User: How can a nanobody grip a site made of loops, where greasy side chains sit among charges and exposed backbone? The target is Gar1, an H/ACA RNA-protein complex protein from the Asgard archaea.

Target sequence: MKKLGKVFVVNKNGNLLVKVTKTYRLNSIVVNQQLKRLGKIVDIIGPAKNPYLVINARDAETKPSKGETVYLMDRPSKKPSSSKRKSYSRPKTKK

Starting nanobody: QVQLQESGGGLVQPGGSLRLSCAASGTLIRDYTMGWYRQAPGKERELVASINGKGELRYAESVEGRFTISRDNVKNTLYLQMNSLKPEDTAMYYCRDVYSGSWGQGTQVTVSS

Co-folded model of the target and the binder:
């Protein structure tokens, strides 16, 4: 679990700003210390040396707070070349 | 769709042990961050332990040294070994696929004399 930084601003529109020292991949999932989902990185703004992550937190699992430390969710560690996963299509009722 | 089913809860005396299991389907748990959470009455659901796809472990401070998270990748099952149980460990315990956000149904653990 990689530390991103502290929430600098919680905007009225449901976005968080997090001051960071480098850029991160858009659509990356952001969590709190309890691994509760806060949202996704939707934008990176500000000067290249002092960027801010913009996180869409409208559907946050828990209410984010200014000054709260947030983390990047770990991505899946393996990318197998062949998948044995079952289909995730909408299942019918089984009898 | 990810489905998670917990089992192994029950009534146990202080100092006792329980092993919780979480059978998973619709995902391979070896690749994702999995967690155990617990919820006592009137409290929020809190993280107890997690294991990520790299096998890195985290524990809540209140359970460190007493609880062990593990997984069996052949059975696609997550485990929580709970030792030296205390009355404050009494809660509903939930398995979670943190990446997808899916929850299990929960299993009750009650620690009482």
């Amino acid at each position: 679990m990689k530390k991103l930084g502290k929430v600098f601003v919680v905007n009225k529109n449901g976005n968080l700003l997090v001051k960071v020292t480098k850029t991160y991949r858009l659509n990356s999932i952001v969590v709190n210390q309890q691994l509760k989902r806060l949202g996704k990185i939707v934008d990176i703004i500000g000067p290249a040396k002092n960027p801010y992550l913009v996180i869409n937190a409208r559907d946050a699992e828990t209410k984010p707070s200014k000054g709260e430390t947030v983390y990047l969710m770990d991505r899946p560690s393996k990318k197998p070349s062949s998948s044995k996963r079952k289909s995730y299509s909408r299942p019918k009722t089984k009898k | 769709q990810v489905q998670l089913q917990e089992s192994g809860g029950g009534l146990v005396q202080p100092g006792g042990s329980l092993r919780l299991s979480c059978a998973a389907s619709g995902t391979l748990i070896r690749d994702y961050t999995m967690g155990w959470y617990r919820q006592a009455p009137g409290k929020e659901r809190e993280l107890v332990a997690s294991i990520n796809g790299k096998g890195e472990l985290r524990y809540a401070e209140s359970v460190e040294g007493r609880f062990t998270i593990s997984r069996d990748n052949v059975k696609n099952t997550l485990y929580l070994q709970m030792n030296s149980l205390k009355p404050e460990d009494t809660a509903m315990y939930y398995c979670r696929d943190v990446y997808s956000g899916s929850w299990g149904q929960g299993t009750q653990v009650t620690v009482s004399s």

Model: It has to cover the greasy groups while giving partners to the polar ones it takes away from water. All structures and binding effects here are computed, not measured. Numbering runs sequentially along each chain, without an antibody scheme, and every change is in the binder.

User: Should I expect p.Ser50Tyr with p.Tyr99Arg to boost binding?

Model: No, expect a decline. In the starting binder, CDR2's Ser50 grazes target Leu35, and CDR3's Tyr99 rests against target Met73 and Pro76. The variant has no reliable pose. Added bulk at 50 or a charge against that nonpolar pair could be responsible.

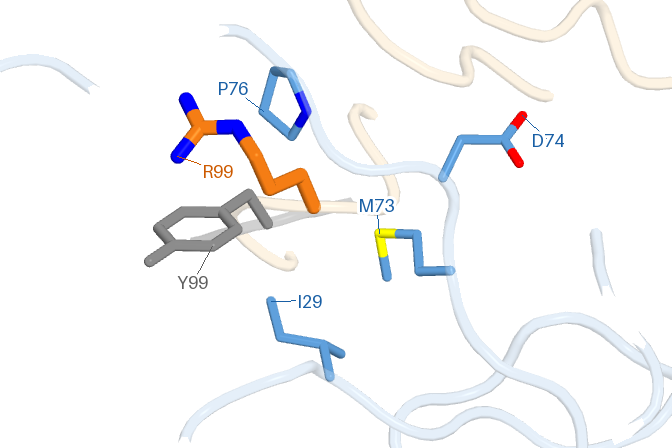
Position 99 in p.Tyr99Arg beside target Met73, Asp74 and Pro76, with the old side chain gray, the new one orange and target residues blue. Each close-up shows one of several predicted models, with close polar atoms joined by dashes; the discussion ignores those that don't recur across predictions.

User: Is p.Arg96Ser with p.Val98Met neutral for binding?

Model: No, it's predicted to be strongly detrimental. In CDR3, Arg96 forms a salt bridge with target Glu61 and hydrogen-bonds to the backbone of target Leu35, while Val98 lies against that leucine. Serine lacks arginine's reach and charge, but the variant cannot be placed with confidence, and methionine may share the blame.

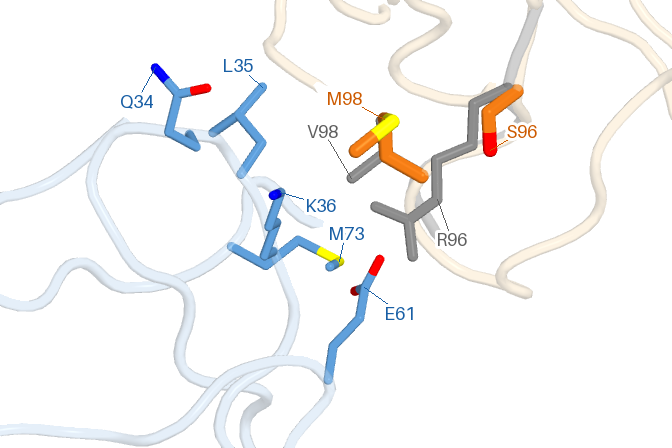
The p.Arg96Ser and p.Val98Met variant laid onto the earlier pose, near target Leu35, Glu61 and Met73.

User: For p.Arg58Lys, which way does binding move?

Model: Neither way appreciably, in the prediction. Lysine at this CDR2 position keeps arginine's hydrogen bond to the backbone of target Gln33, so either positive donor seems adequate. The starting sequence remains the best design so far.

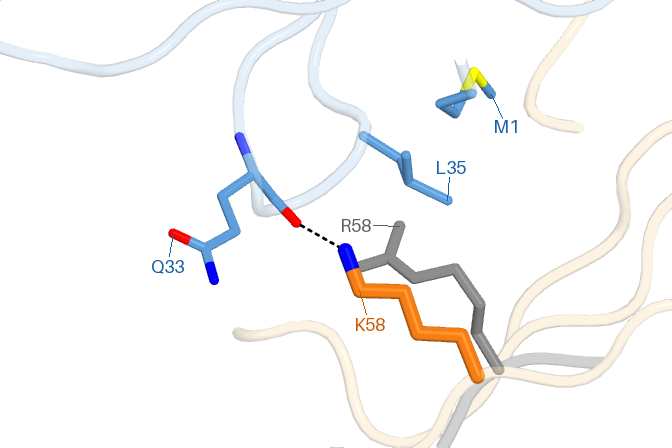
The p.Arg58Lys change near target Met1, Gln33 and Leu35.

User: Should I expect p.Asp31Lys to boost binding?

Model: Yes, a boost is likely, and the change is kept. Both residues at this CDR1 position make a backbone-to-backbone hydrogen bond with target Ser77. The pose shifts, and the binder's framework Tyr37 loses its bond to the backbone of target Leu35. These contacts don't explain the gain.

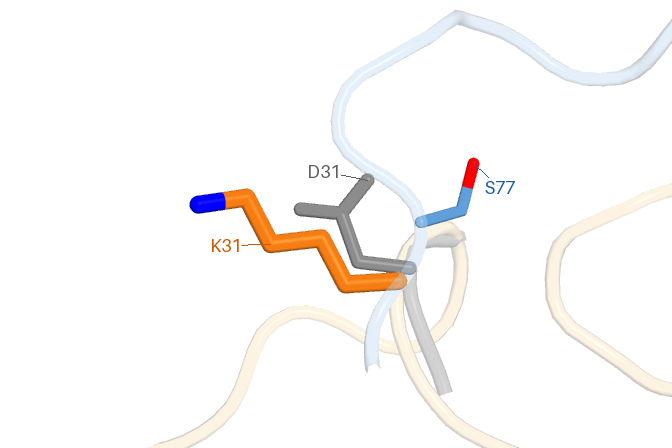
The p.Asp31Lys change beside target Ser77, with the old binder laid onto the new pose.

User: Is p.Tyr99Phe a neutral change on that new background?

Model: Yes, it's predicted to be about neutral, and tyrosine stays. Phenylalanine still covers target Met73 and Pro76, and a hydrogen bond involving backbone appears with target Arg37. Tyrosine's hydroxyl looks dispensable as long as the ring remains.

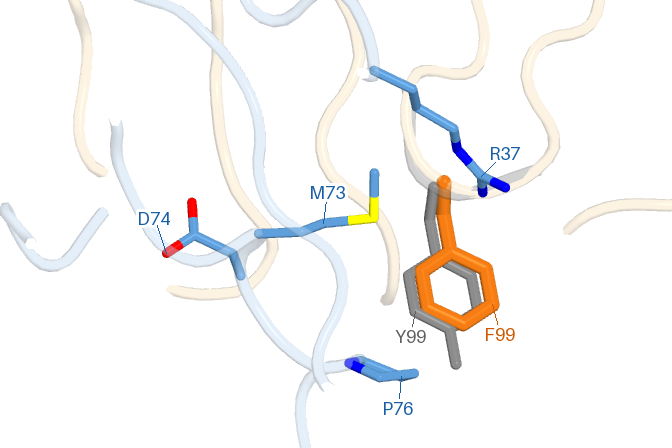
The p.Tyr99Phe change among target Arg37, Met73 and Pro76.

User: Which direction does binding take with p.Glu56Lys?

Model: No clear shift is predicted, so it isn't kept. CDR2's Glu56 only brushes target Met1 in the best design so far, and lysine finds no lasting partner. The position is probably too peripheral for a charge reversal to matter.

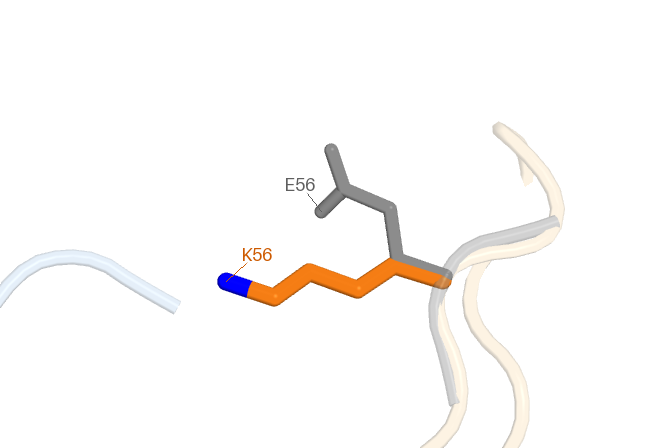
The p.Glu56Lys change, with the old binder laid onto the new pose and no target residue near enough to draw.

User: Should I expect stronger binding from p.Thr33Pro?

Model: Yes, a gain is likely, and it joins Lys31 in the best design so far. CDR1's Thr33 only skims target Leu35 and Asp74, whereas proline settles against Asp74. The pose shifts, and binder Val98 gains contact with target Met73. Proline's ring restricts the backbone, which may hold the loop in a better-fitting shape.

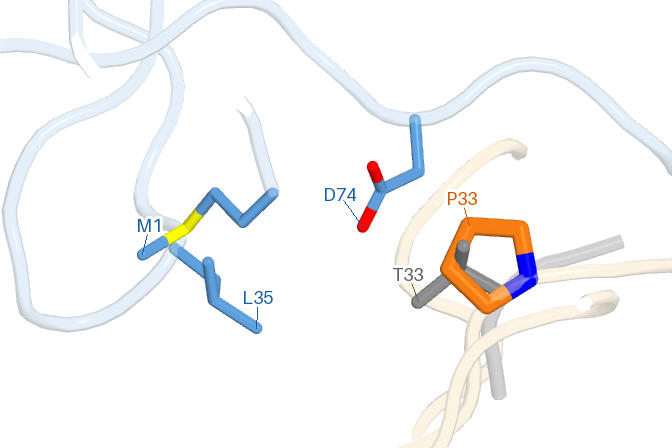
The p.Thr33Pro change near target Met1, Leu35 and Asp74.

User: Is p.Arg30Ile with p.Tyr99His neutral?

Model: No, it's predicted to be very detrimental. CDR1's position 30 trades contact with target Ser81 for Pro80. His99 keeps target Pro76 and gains a backbone-mediated hydrogen bond with target Arg37, but in the shifted pose both it and binder Val98 lose target Met73. A smaller, more polar ring may cover the methionine poorly, though the two changes can't be separated.

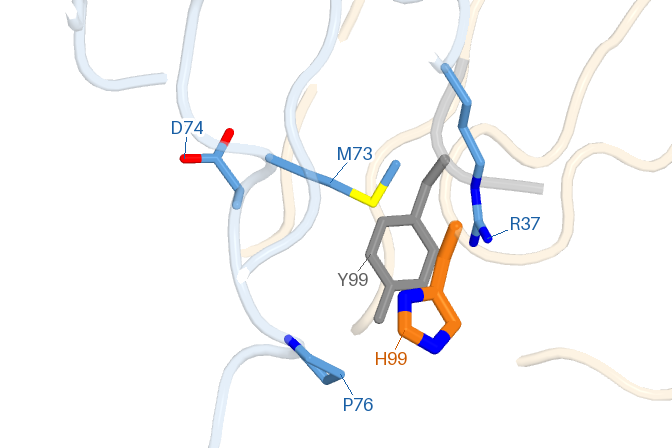
Position 99 in p.Tyr99His, with target Arg37, Met73 and Pro76.

User: For p.Asn52Thr, which way does binding go?

Model: Sharply downward, by prediction. CDR2's Asn52 lies against target Asp74 and hydrogen-bonds to it, while threonine hardly reaches Asp74 or Met1. As the pose shifts, binder Pro33 moves from Asp74 to Met1, Lys31 loses its bond to target Ser77, and Arg58 leaves Met1. Binder Glu56 also comes close to the like-charged Asp74. Asparagine's amide seems to have the reach and geometry to hold this region in register.

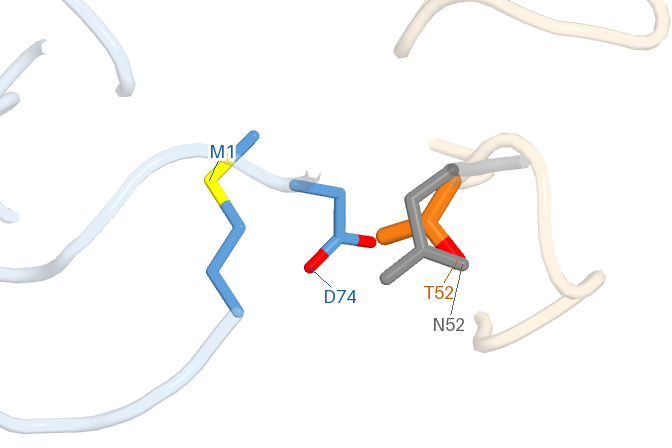
The p.Asn52Thr change near target Met1 and Asp74, with the old binder laid onto the new pose.

User: Should I expect p.Tyr32Leu with p.Asn52Trp to boost binding?

Model: No, expect a steep decline. In CDR1, Leu32 touches target Pro76 as tyrosine does. Trp52 spreads across target Met1, Leu35 and Asp74 but lacks the hydrogen bond to Asp74. The pose moves, parting binder Lys31 from target Ser77 and binder Pro33 from Asp74. Extra surface probably can't replace that polar pairing, although leucine may also contribute.

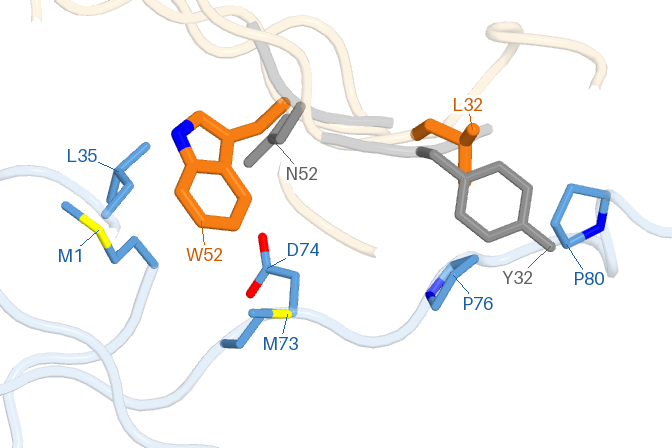
The p.Tyr32Leu and p.Asn52Trp changes near target Met1, Leu35, Asp74 and Pro76, with the old binder laid onto the new pose.

User: Is p.Gly53Asn neutral as far as binding goes?

Model: No, it's predicted to be highly detrimental. CDR2's Gly53 only grazes target Ser77, and asparagine adds hydrogen bonds to Ser77 and the backbone of target Arg75. However, binder Pro33 and Asn52 stop packing against target Asp74, and Pro33 contacts target Met1 while binder Arg58 loses it. The new bonds apparently cost the neighbours their fit.

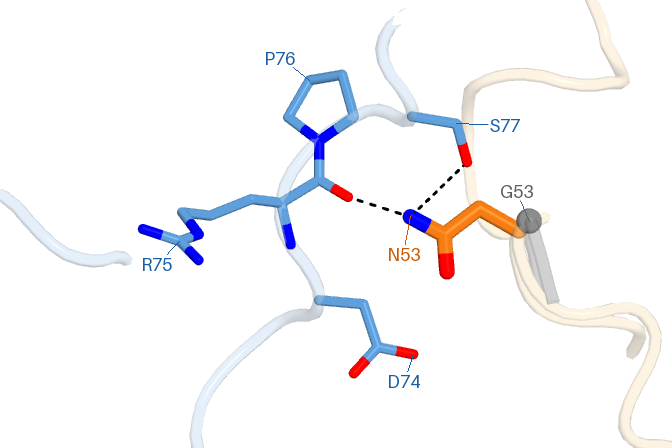
The p.Gly53Asn change beside target Asp74, Arg75 and Ser77, with the old binder laid onto the new pose.

User: What direction does binding take with the smaller p.Gly53Ser?

Model: Downward again, with a large predicted loss. Serine makes only glancing contact with target Arg75 and Ser77. Binder Asn52 again loses its snug fit against target Asp74, and target Met1 gains binder Pro33 but loses Arg58. The loop may have no room for a side chain here, or may need a backbone conformation that glycine adopts most easily.

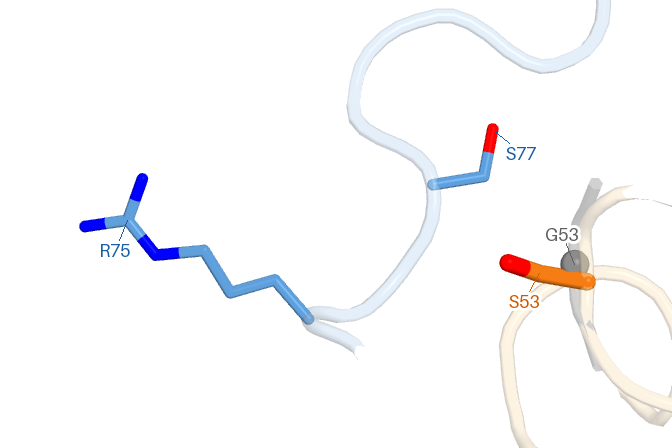
The p.Gly53Ser change beside target Arg75 and Ser77.

User: Should I expect a boost from p.Tyr32Arg with p.Tyr99Asp?

Model: No, expect a severe decline. Both binder tyrosines lean on target Pro76, and Tyr99 also covers Met73. Charged replacements plausibly suit this nonpolar surface poorly, but no trustworthy pose emerges, and neither change can be singled out.

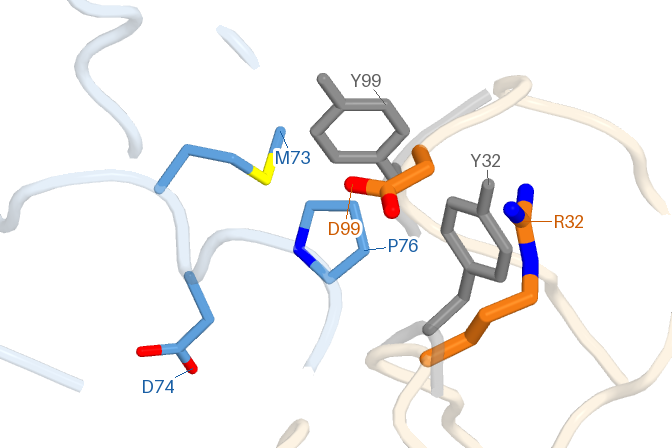
The p.Tyr32Arg and p.Tyr99Asp variant laid onto the earlier pose, near target Met73, Asp74 and Pro76.

User: Is p.Arg30Gln with p.Asn52Tyr neutral?

Model: No, it's predicted to do substantial harm. Gln30 loses arginine's contact with target Ser81, and Tyr52 merely brushes target Asp74, without the hydrogen bond. Binder Pro33 swaps Asp74 for target Met1 and Met73, Lys31 loses its bond to target Ser77, and Arg58 leaves Met1. This resembles the other Asn52 replacements, although Gln30 could add to the loss.

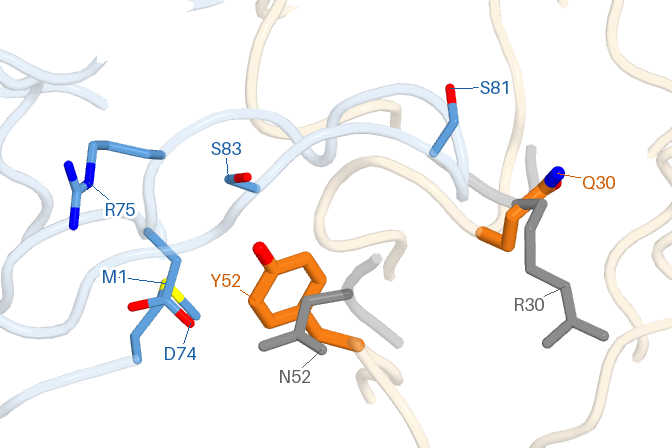
The p.Arg30Gln and p.Asn52Tyr changes near target Asp74 and Ser81.

User: For p.Ile29Val with p.Arg58Lys, which way does binding move?

Model: Upward: predicted binding improves, and both changes are kept. Neither residue at CDR1's position 29 holds a steady target contact. Arg58 touches target Met1 and hydrogen-bonds to the backbone of target Gln33, whereas Lys58 lies against both without that bond. Lysine alone was about neutral in the starting design, so the gain could reflect valine, the newer background or the combination. The contacts don't settle it.

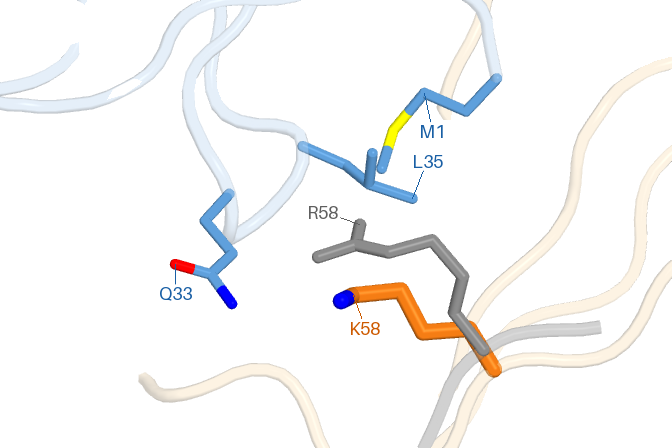
Position 58 in p.Arg58Lys, beside target Met1, Gln33 and Leu35.

User: Should I expect p.Gly53Thr with p.Tyr99Ile to boost binding?

Model: No, expect a large decline, with no dependable pose. Threonine puts a branched side chain where glycine skims target Ser77, and isoleucine removes the flat ring covering target Met73 and Pro76. The earlier Gly53 variants suggest threonine could suffice to cause the drop, so isoleucine's own effect is unknown.

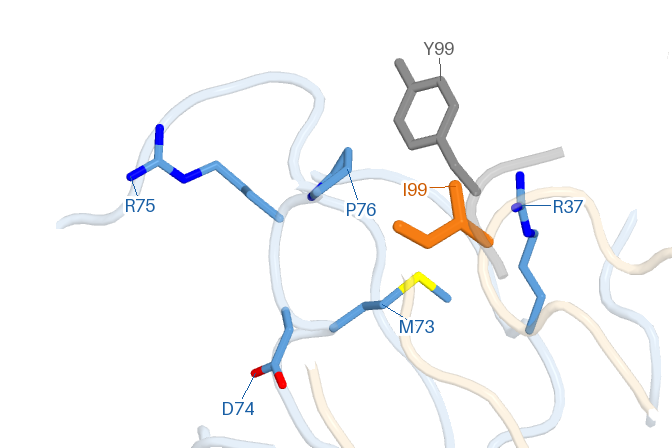
Position 99 in p.Tyr99Ile, near target Arg37, Met73 and Pro76.

User: Which design is best overall?

Model: The one carrying p.Ile29Val, p.Asp31Lys, p.Thr33Pro and p.Arg58Lys. It is predicted to bind far better than the start, with moderate confidence in the modelled interface.

Final nanobody: QVQLQESGGGLVQPGGSLRLSCAASGTLVRKYPMGWYRQAPGKERELVASINGKGELKYAESVEGRFTISRDNVKNTLYLQMNSLKPEDTAMYYCRDVYSGSWGQGTQVTVSS

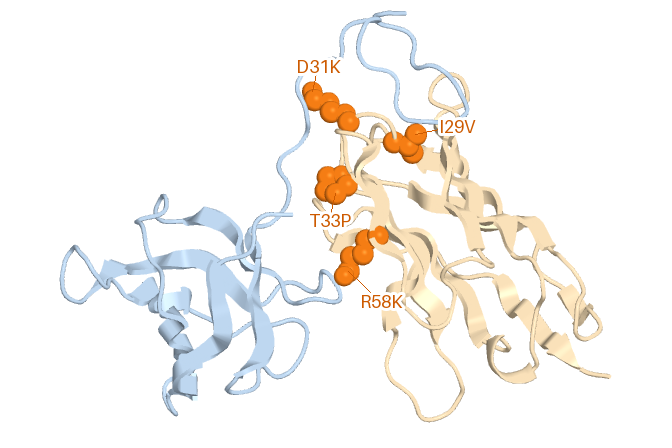
The whole final complex, with the target pale blue, the binder pale orange and side chains that differ from the start as orange spheres.

User: What does this target want from a binder?

Model: The predictions favor a close fit along target Met73 to Ser77. On the binder, that means Asn52 hydrogen-bonding to Asp74, Pro33 nestled against the same residue, and glycine at 53. Lys31 lies along target Pro76 and Ser77, keeping the backbone bond to the serine. Target Met73 and Pro76 take nonpolar cover from binder Tyr32, Val98 and an aromatic ring at 99, either tyrosine or phenylalanine.

Across the site, binder Arg96 supplies a long positive side chain for target Glu61 and the Leu35 backbone, though it is never changed alone. Framework Tyr37, Arg45 and Leu47, all untested, hold target Gln34 to Lys36. Binder position 58 accepts lysine or arginine, and 56 tolerates either charge.

The predictions argue against replacing Asn52 or adding a side chain at 53, even one that makes new hydrogen bonds. More tentatively, since the evidence comes from paired changes, they disfavor charged or more polar residues against the target's Met73 and Pro76.